# Side-chain changes in a minibinder against YlmH

A proline on a helix, next to a histidine and near several arginines, marks the site on YlmH, an RNA-binding protein from Bacillales. The binder is a 63-residue minibinder that faces it with a helix and a four-stranded sheet.

Target sequence: MSVYQHFRVEERPFIDTVLDWKEGVLTRYQPKCSDFLDPRQQDIIRHLLPNHDDVQLIFNGGYEQAERKRAILLPPYFSLGENDFNIVLFEIHYPKKFAQLSHPELLGALTGLGLVRDKFGDLLFHHDRVQFLAAKEIADFVQMNLTSVGRVKVSCDMIALSELVHTAEEWEESDGTVSSLRLDAVLSEIYRLPRSKAAAYIENGAVKVNWKRIEKPAYDLLAGDHLSLRGHGRSKVNGIYGTTKKGKQRIKYSHLK

Starting binder: MRDYFRKEFDDFDDLKNYYGLDGAKFYFDKEERGEATYSLEFNGRKFDLYYSYREPKWWIEER

Here is the predicted structure of the unmutated complex.
């Protein structure tokens, strides 16, 4: 059975990278700390390291509900010290009465410093407060050089992780069955729509799978895929757990409340 | 001939200027698999905005 069996072909370079990290940790007996990983990359690593008897796997994104997280791969019998994830929290200062900041403007400003997105964790917007998480190794550079976001002059200060603000997202997990893992069939189950209506939404460009618009109702879904339907919210296929006596597939999925 | 080319930008502000989106409100959808996605409605028109970390590039699609 190939290590790639449950993954898309475009994911193979990251899978190879994780396998290299695992070998390096075992041969050098030194921890490996990744950059910030998105939720799909985290799922890939968990699949590749399902047992901690060889290499321990721990994630941290700066707060419990973080989407983007650094991973530490540890040799057997190692333990983490305080601050081993090297995550810092910034608060952005700007003229709040006269300006608003947006997520793509902040993302554009951070990457415009010549840093890759993977050096940053979640970007956090709560009322008029704007924060972001960053790798400690680039913190001084960011504080010195982040002087504008879009047209707005800003400054940022490194603050304690305990001062983090966010709107908590709540996911509700459910069980269901589908005739197939086709996008139209799965949307029909998750959103309680007639299958023809789910197909119409897909064909009209209202549906995204892993942030890409998919217009093919027959598109096949995998465990870990994220879905969005405009006007109906986000969902996730958590897992596929066998078949019923009638040959339908059992799925576990989540819907954002 | 199939035309799969899209207008791509290195700088988000350039994209906004090109499409006249100054003052638009952007709604963050998700970041996953090397992409950030956003939605917006501006002057009665609906758009999806994308940023790919791997290239890196910004682009937009009207619906």

All structures and outcomes here come from computation, and none has been measured in an assay. Each mutant is built on, and compared with, the best design so far, called the template.

## F12W/D22K/R33L

Predicted binding after F12W/D22K/R33L is reduced. In the template, binder F12 rests on target P104 and E105, D22 pairs with target R151, and R33 makes a backbone hydrogen bond to target D38. The mutant has no reliable placement. Lysine facing R151 could turn attraction into repulsion, but no change is isolated.

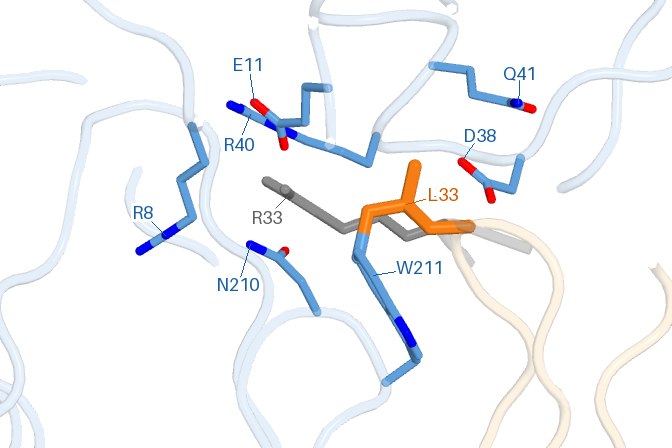
R33L, with the old side chain gray, the new one orange, and target residues including R8, D38 and R40 blue. The close-ups each come from a single predicted structure, whose polar contacts are dashed; the description keeps to bonds found in a majority of the models.

## R33H/Y51L/R54Y

Incorporating R33H/Y51L/R54Y is expected to reduce affinity. Binder R33 lies against target R40, Y51 covers target L107 and T111, and R54 has no steady partner. Leucine may cover less of that surface than tyrosine, though the mutant's position is too uncertain to tell.

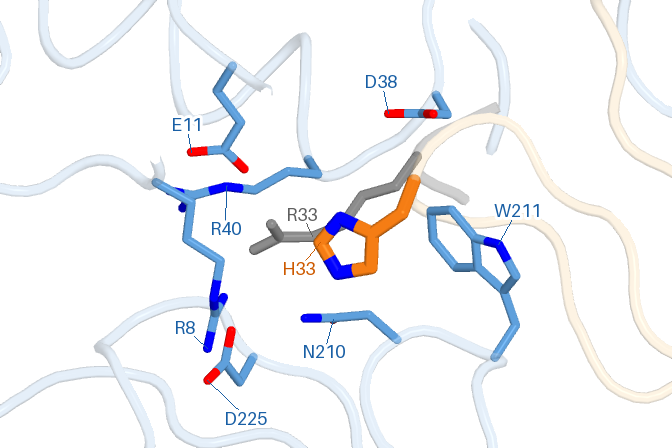
R33H laid onto the template's pose, near target D38, R40 and W211.

## F47M

F47M seems inconsequential for predicted binding. Neither phenylalanine nor methionine at this position on the binder's third strand keeps contact with the target, which may explain why one nonpolar side chain can replace the other. The template keeps F47.

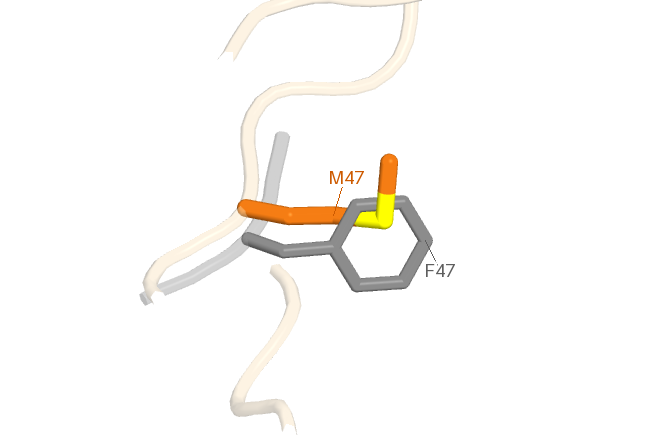
F47M, with no target residue close enough to be drawn.

## A36L/S39D/F47D

Against the template, A36L/S39D/F47D loses heavily on predicted binding. Binder A36 only grazes target L107, as S39 does target R230, and the mutant cannot be placed with confidence. Leucine might crowd a space that fits alanine, or aspartate at 47 might unsettle the binder's sheet.

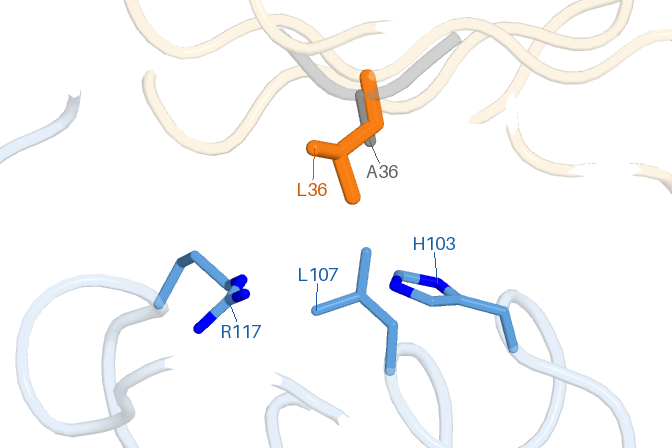
A36L laid onto the template's pose, beside target H103, L107 and R117.

## Y50F

For modelled binding, Y50F makes little difference. Binder Y50 brushes target K208 and R213, while phenylalanine has no steady contact. Elsewhere, binder D29 meets target K208 and D48 pairs with target R213, as R63 leaves target R230. The hydroxyl appears dispensable, but the change is not carried forward.

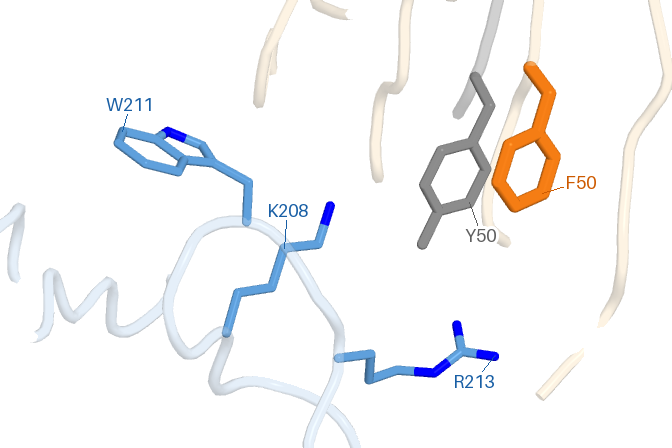
Y50F near target K208, W211 and R213.

## Y38A

After Y38A, computed binding is weaker. Y38, on the binder's second strand, hydrogen-bonds to target H103 and lies against both H103 and P104. Alanine removes ring and hydroxyl together, and no dependable pose remains. The tyrosine probably helps seat the sheet on the target helix.

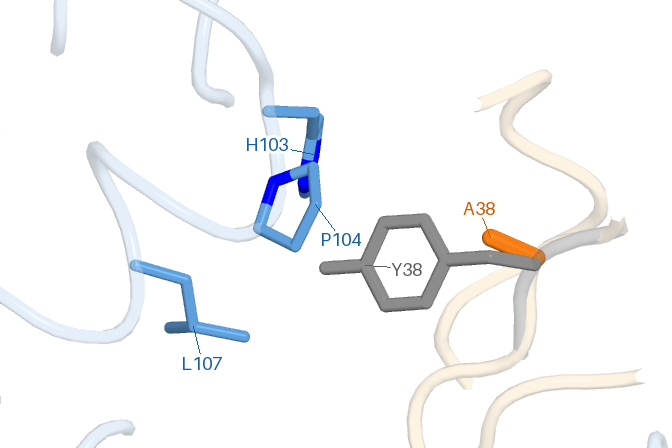
Y38A laid onto the template's pose, with target H103, P104 and L107.

## E31F/T37N/D48W

Incorporating E31F/T37N/D48W is predicted to reduce affinity sharply. Binder E31 forms a salt bridge with target R117, as D48 does with target R230, while T37 only skims target K208. The mutant's placement is unresolved. Aromatic rings cannot balance the arginines' charge as acids do, a plausible but unisolated cause.

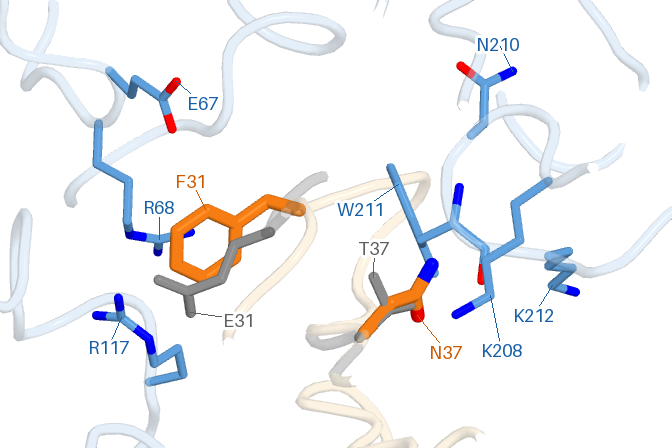
E31F and T37N laid onto the template's pose, near target R68, R117 and K208.

## F12M

In the template, F12M appears unfavorable to predicted binding. From the binder's helix, phenylalanine spans target P104 and E105, whereas methionine keeps only P104. A flat ring often sits well against proline, and a flexible nonpolar chain seems an incomplete substitute.

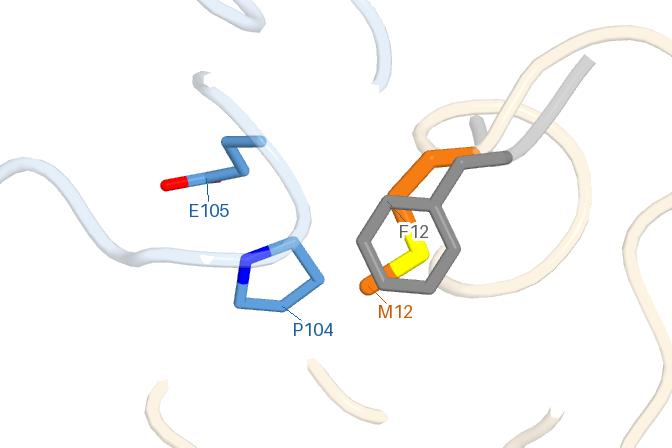
F12M beside target P104 and E105.

## F12Q

F12Q loses to the template by a wide margin in computed binding. With the ring over target P104 and E105 replaced by an amide, the binder finds no convincing position. Glutamine is close to methionine in size, so its larger penalty suggests that polarity adds to the cost of losing the ring.

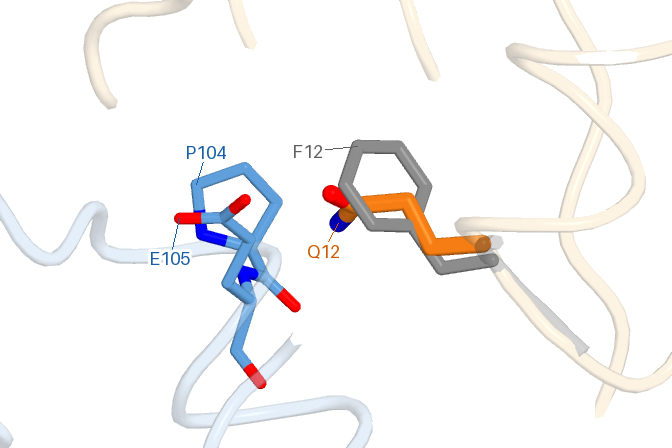
F12Q laid onto the template's pose, at target P104 and E105.

## Y53T

For predicted binding, Y53T is strongly beneficial. Both side chains at this binder loop position lie against target R117. Binder E31 gains a salt bridge with target R68, while Y51 stops resting on target T111 and R63 on target R230. The smaller residue may let the binder settle better beside R68 and R117, although the contacts hardly explain so large a gain. This mutant becomes the template.

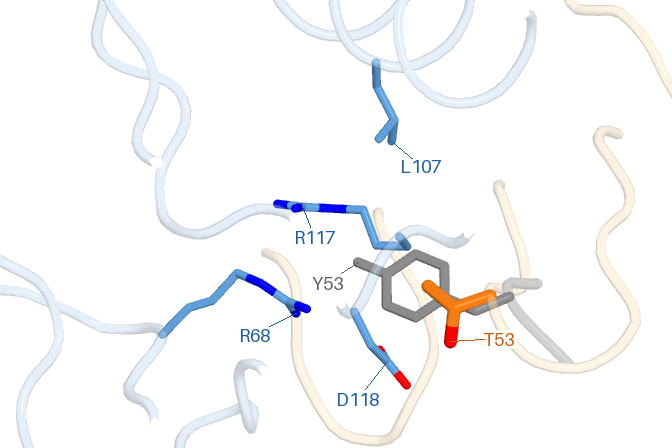
Y53T with target R68, L107, R117 and D118.

## F26V/Y38D/Y50F

Modelled binding after F26V/Y38D/Y50F is greatly reduced. Binder F26 and Y38 both touch target P104, and Y38 also hydrogen-bonds to target H103. Y50 merely brushes target K208. No trustworthy pose emerges. Since Y50F alone is about neutral in the starting design, suspicion falls on removing the rings around the proline and putting a charge there.

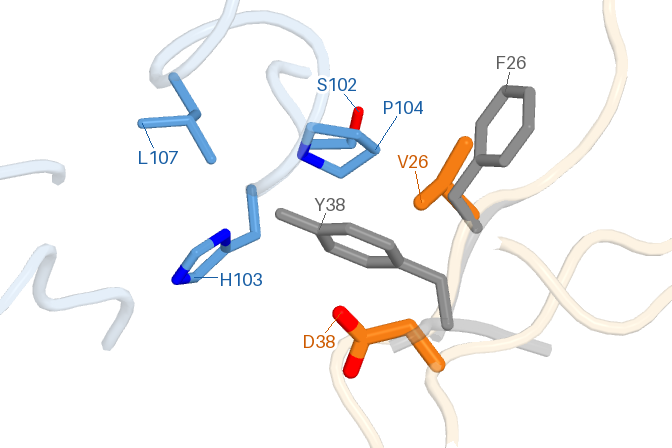
Y38D and F26V laid onto the template's pose, around target H103 and P104.

## M1W/K30I/E32K

Incorporating M1W/K30I/E32K is expected to cut affinity severely. Binder position 1 has no steady contact in either form, and I30 touches target W211 as K30 does. Binder E32 lies against target P39 and R40, but K32 only skims target D38, R40, N210 and W211. Repulsion from R40 is a reasonable guess, though the other changes may contribute.

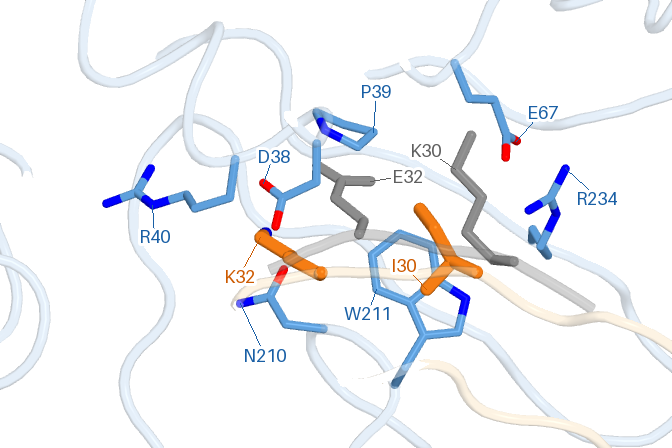
E32K and K30I near target P39, R40 and W211.

## R33M/E35K/L49Y

R33M/E35K/L49Y looks highly unfavorable to computed binding. Binder M33 keeps the backbone hydrogen bond to target D38 but lacks the salt bridge that R33 makes to target E11 in this template. E35K removes a pairing with target K212, and Y49 stays on target P104 like the leucine. Binder W58 gains target G108, while D48 loses its bridge to target K208. The lost charge pairs may together account for the drop.

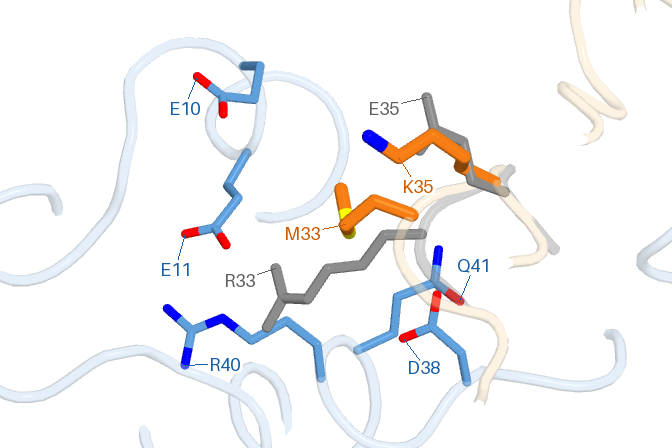
R33M and E35K near target E11, D38 and R40, with the old binder laid onto the new pose.

## F12I/D29V/T53Y

Against the template, F12I/D29V/T53Y loses badly on predicted binding. Binder D29 has only glancing contact with target W211 and R234. T53Y undoes the earlier gain beside target R117, and F12I removes the ring from target P104 and E105. Either could be costly, but the mutant gives no firm pose to inspect.

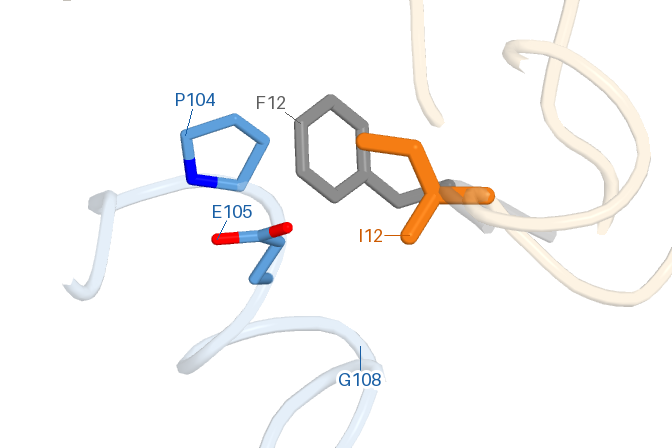
F12I with target P104, E105 and G108.

## D13Y/K30Y/R63V

For modelled binding, D13Y/K30Y/R63V is beneficial. Binder D13 scarcely reaches target G150, whereas Y13 lies along target E105, G108 and G150 and hydrogen-bonds to the backbones of E105 and G150. Y30 retains the contact with target W211. V63 trades a hydrogen bond to the backbone of target G205 for packing there, and removes a positive charge near target R213 and R230. Better filling and less repulsion may both help. All three changes enter the template.

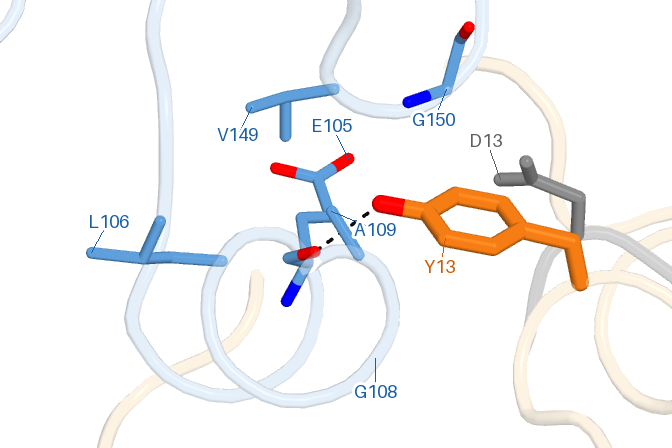
D13Y among target E105, G108, A109 and G150.

## W58I

After W58I, predicted binding is reduced. W58, on the binder's fourth strand, covers target P104 and L107, and isoleucine holds neither, probably because it is too short. Binder Y13 loses target G108 and exchanges its bond to the backbone of target E105 for another to that residue. Binder K16 loses its salt bridge to E105, and new contacts from E32 to target D38 and W211 apparently do not compensate.

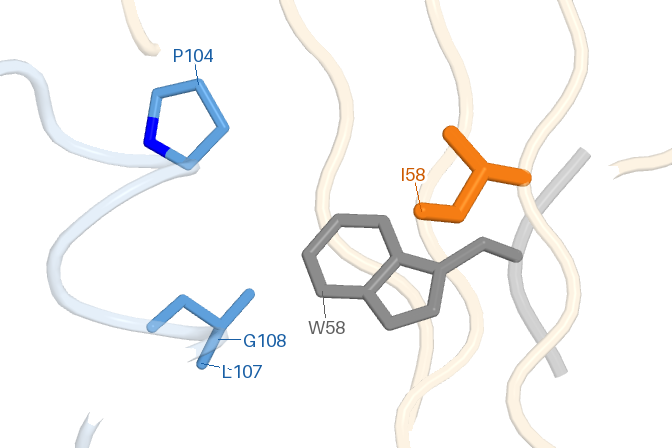
W58I beside target P104, L107 and G108.

## Y50D

Incorporating Y50D is computed to lower affinity. Binder Y50 only brushes target R213, while D50 forms a salt bridge with target K208. Binder Y13, E32 and R33 gain contacts with target A109, R40 and N210 respectively, and V63 leaves target G205. These contacts do not explain the loss. Since phenylalanine is tolerated in the starting design, a ring may support this strand better than aspartate, a poor sheet former. The template keeps Y50.

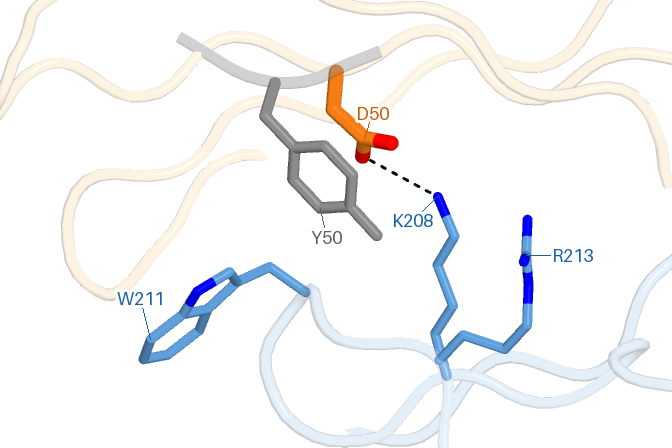
Y50D near target K208, W211 and R213.

## D13Y/K30Y/Y53T/R63V and what the site favors

The best design carries D13Y/K30Y/Y53T/R63V. It is predicted to bind far better than the starting binder, with a confidently modelled interface.

Final binder: MRDYFRKEFDDFYDLKNYYGLDGAKFYFDYEERGEATYSLEFNGRKFDLYYSTREPKWWIEEV

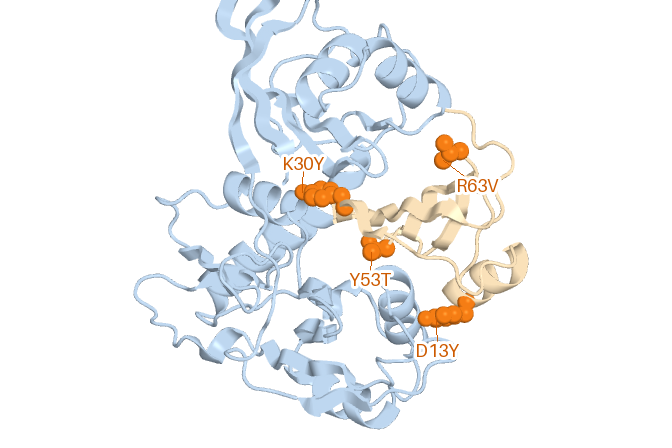
The final complex, with the target pale blue, the binder pale orange, and side chains that differ from the start as orange spheres.

The predictions favor aromatic side chains around target H103, P104 and L107. Single changes support binder F12, Y38 and W58, and F26, F28, L49 and Y51 complete the patch. At binder position 53, beside target R117, threonine is strongly preferred to tyrosine. Binder Y13, Y30 and V63 are favored as a set.

Around that patch, the preferred model matches charges. Binder D22 pairs with target R151, E31 with target R68 and R117, D48 with target R213 and R230, and K16 with target E105. Mutants that replace these acids fare worse, though always alongside other changes.

The predictions argue against trading the rings near the proline for smaller or more polar side chains and, less firmly, against turning the binder's acids into lysines. Binder position 47 tolerates methionine. Position 50 accepts tyrosine or phenylalanine, but aspartate is disfavored there even though it adds a salt bridge.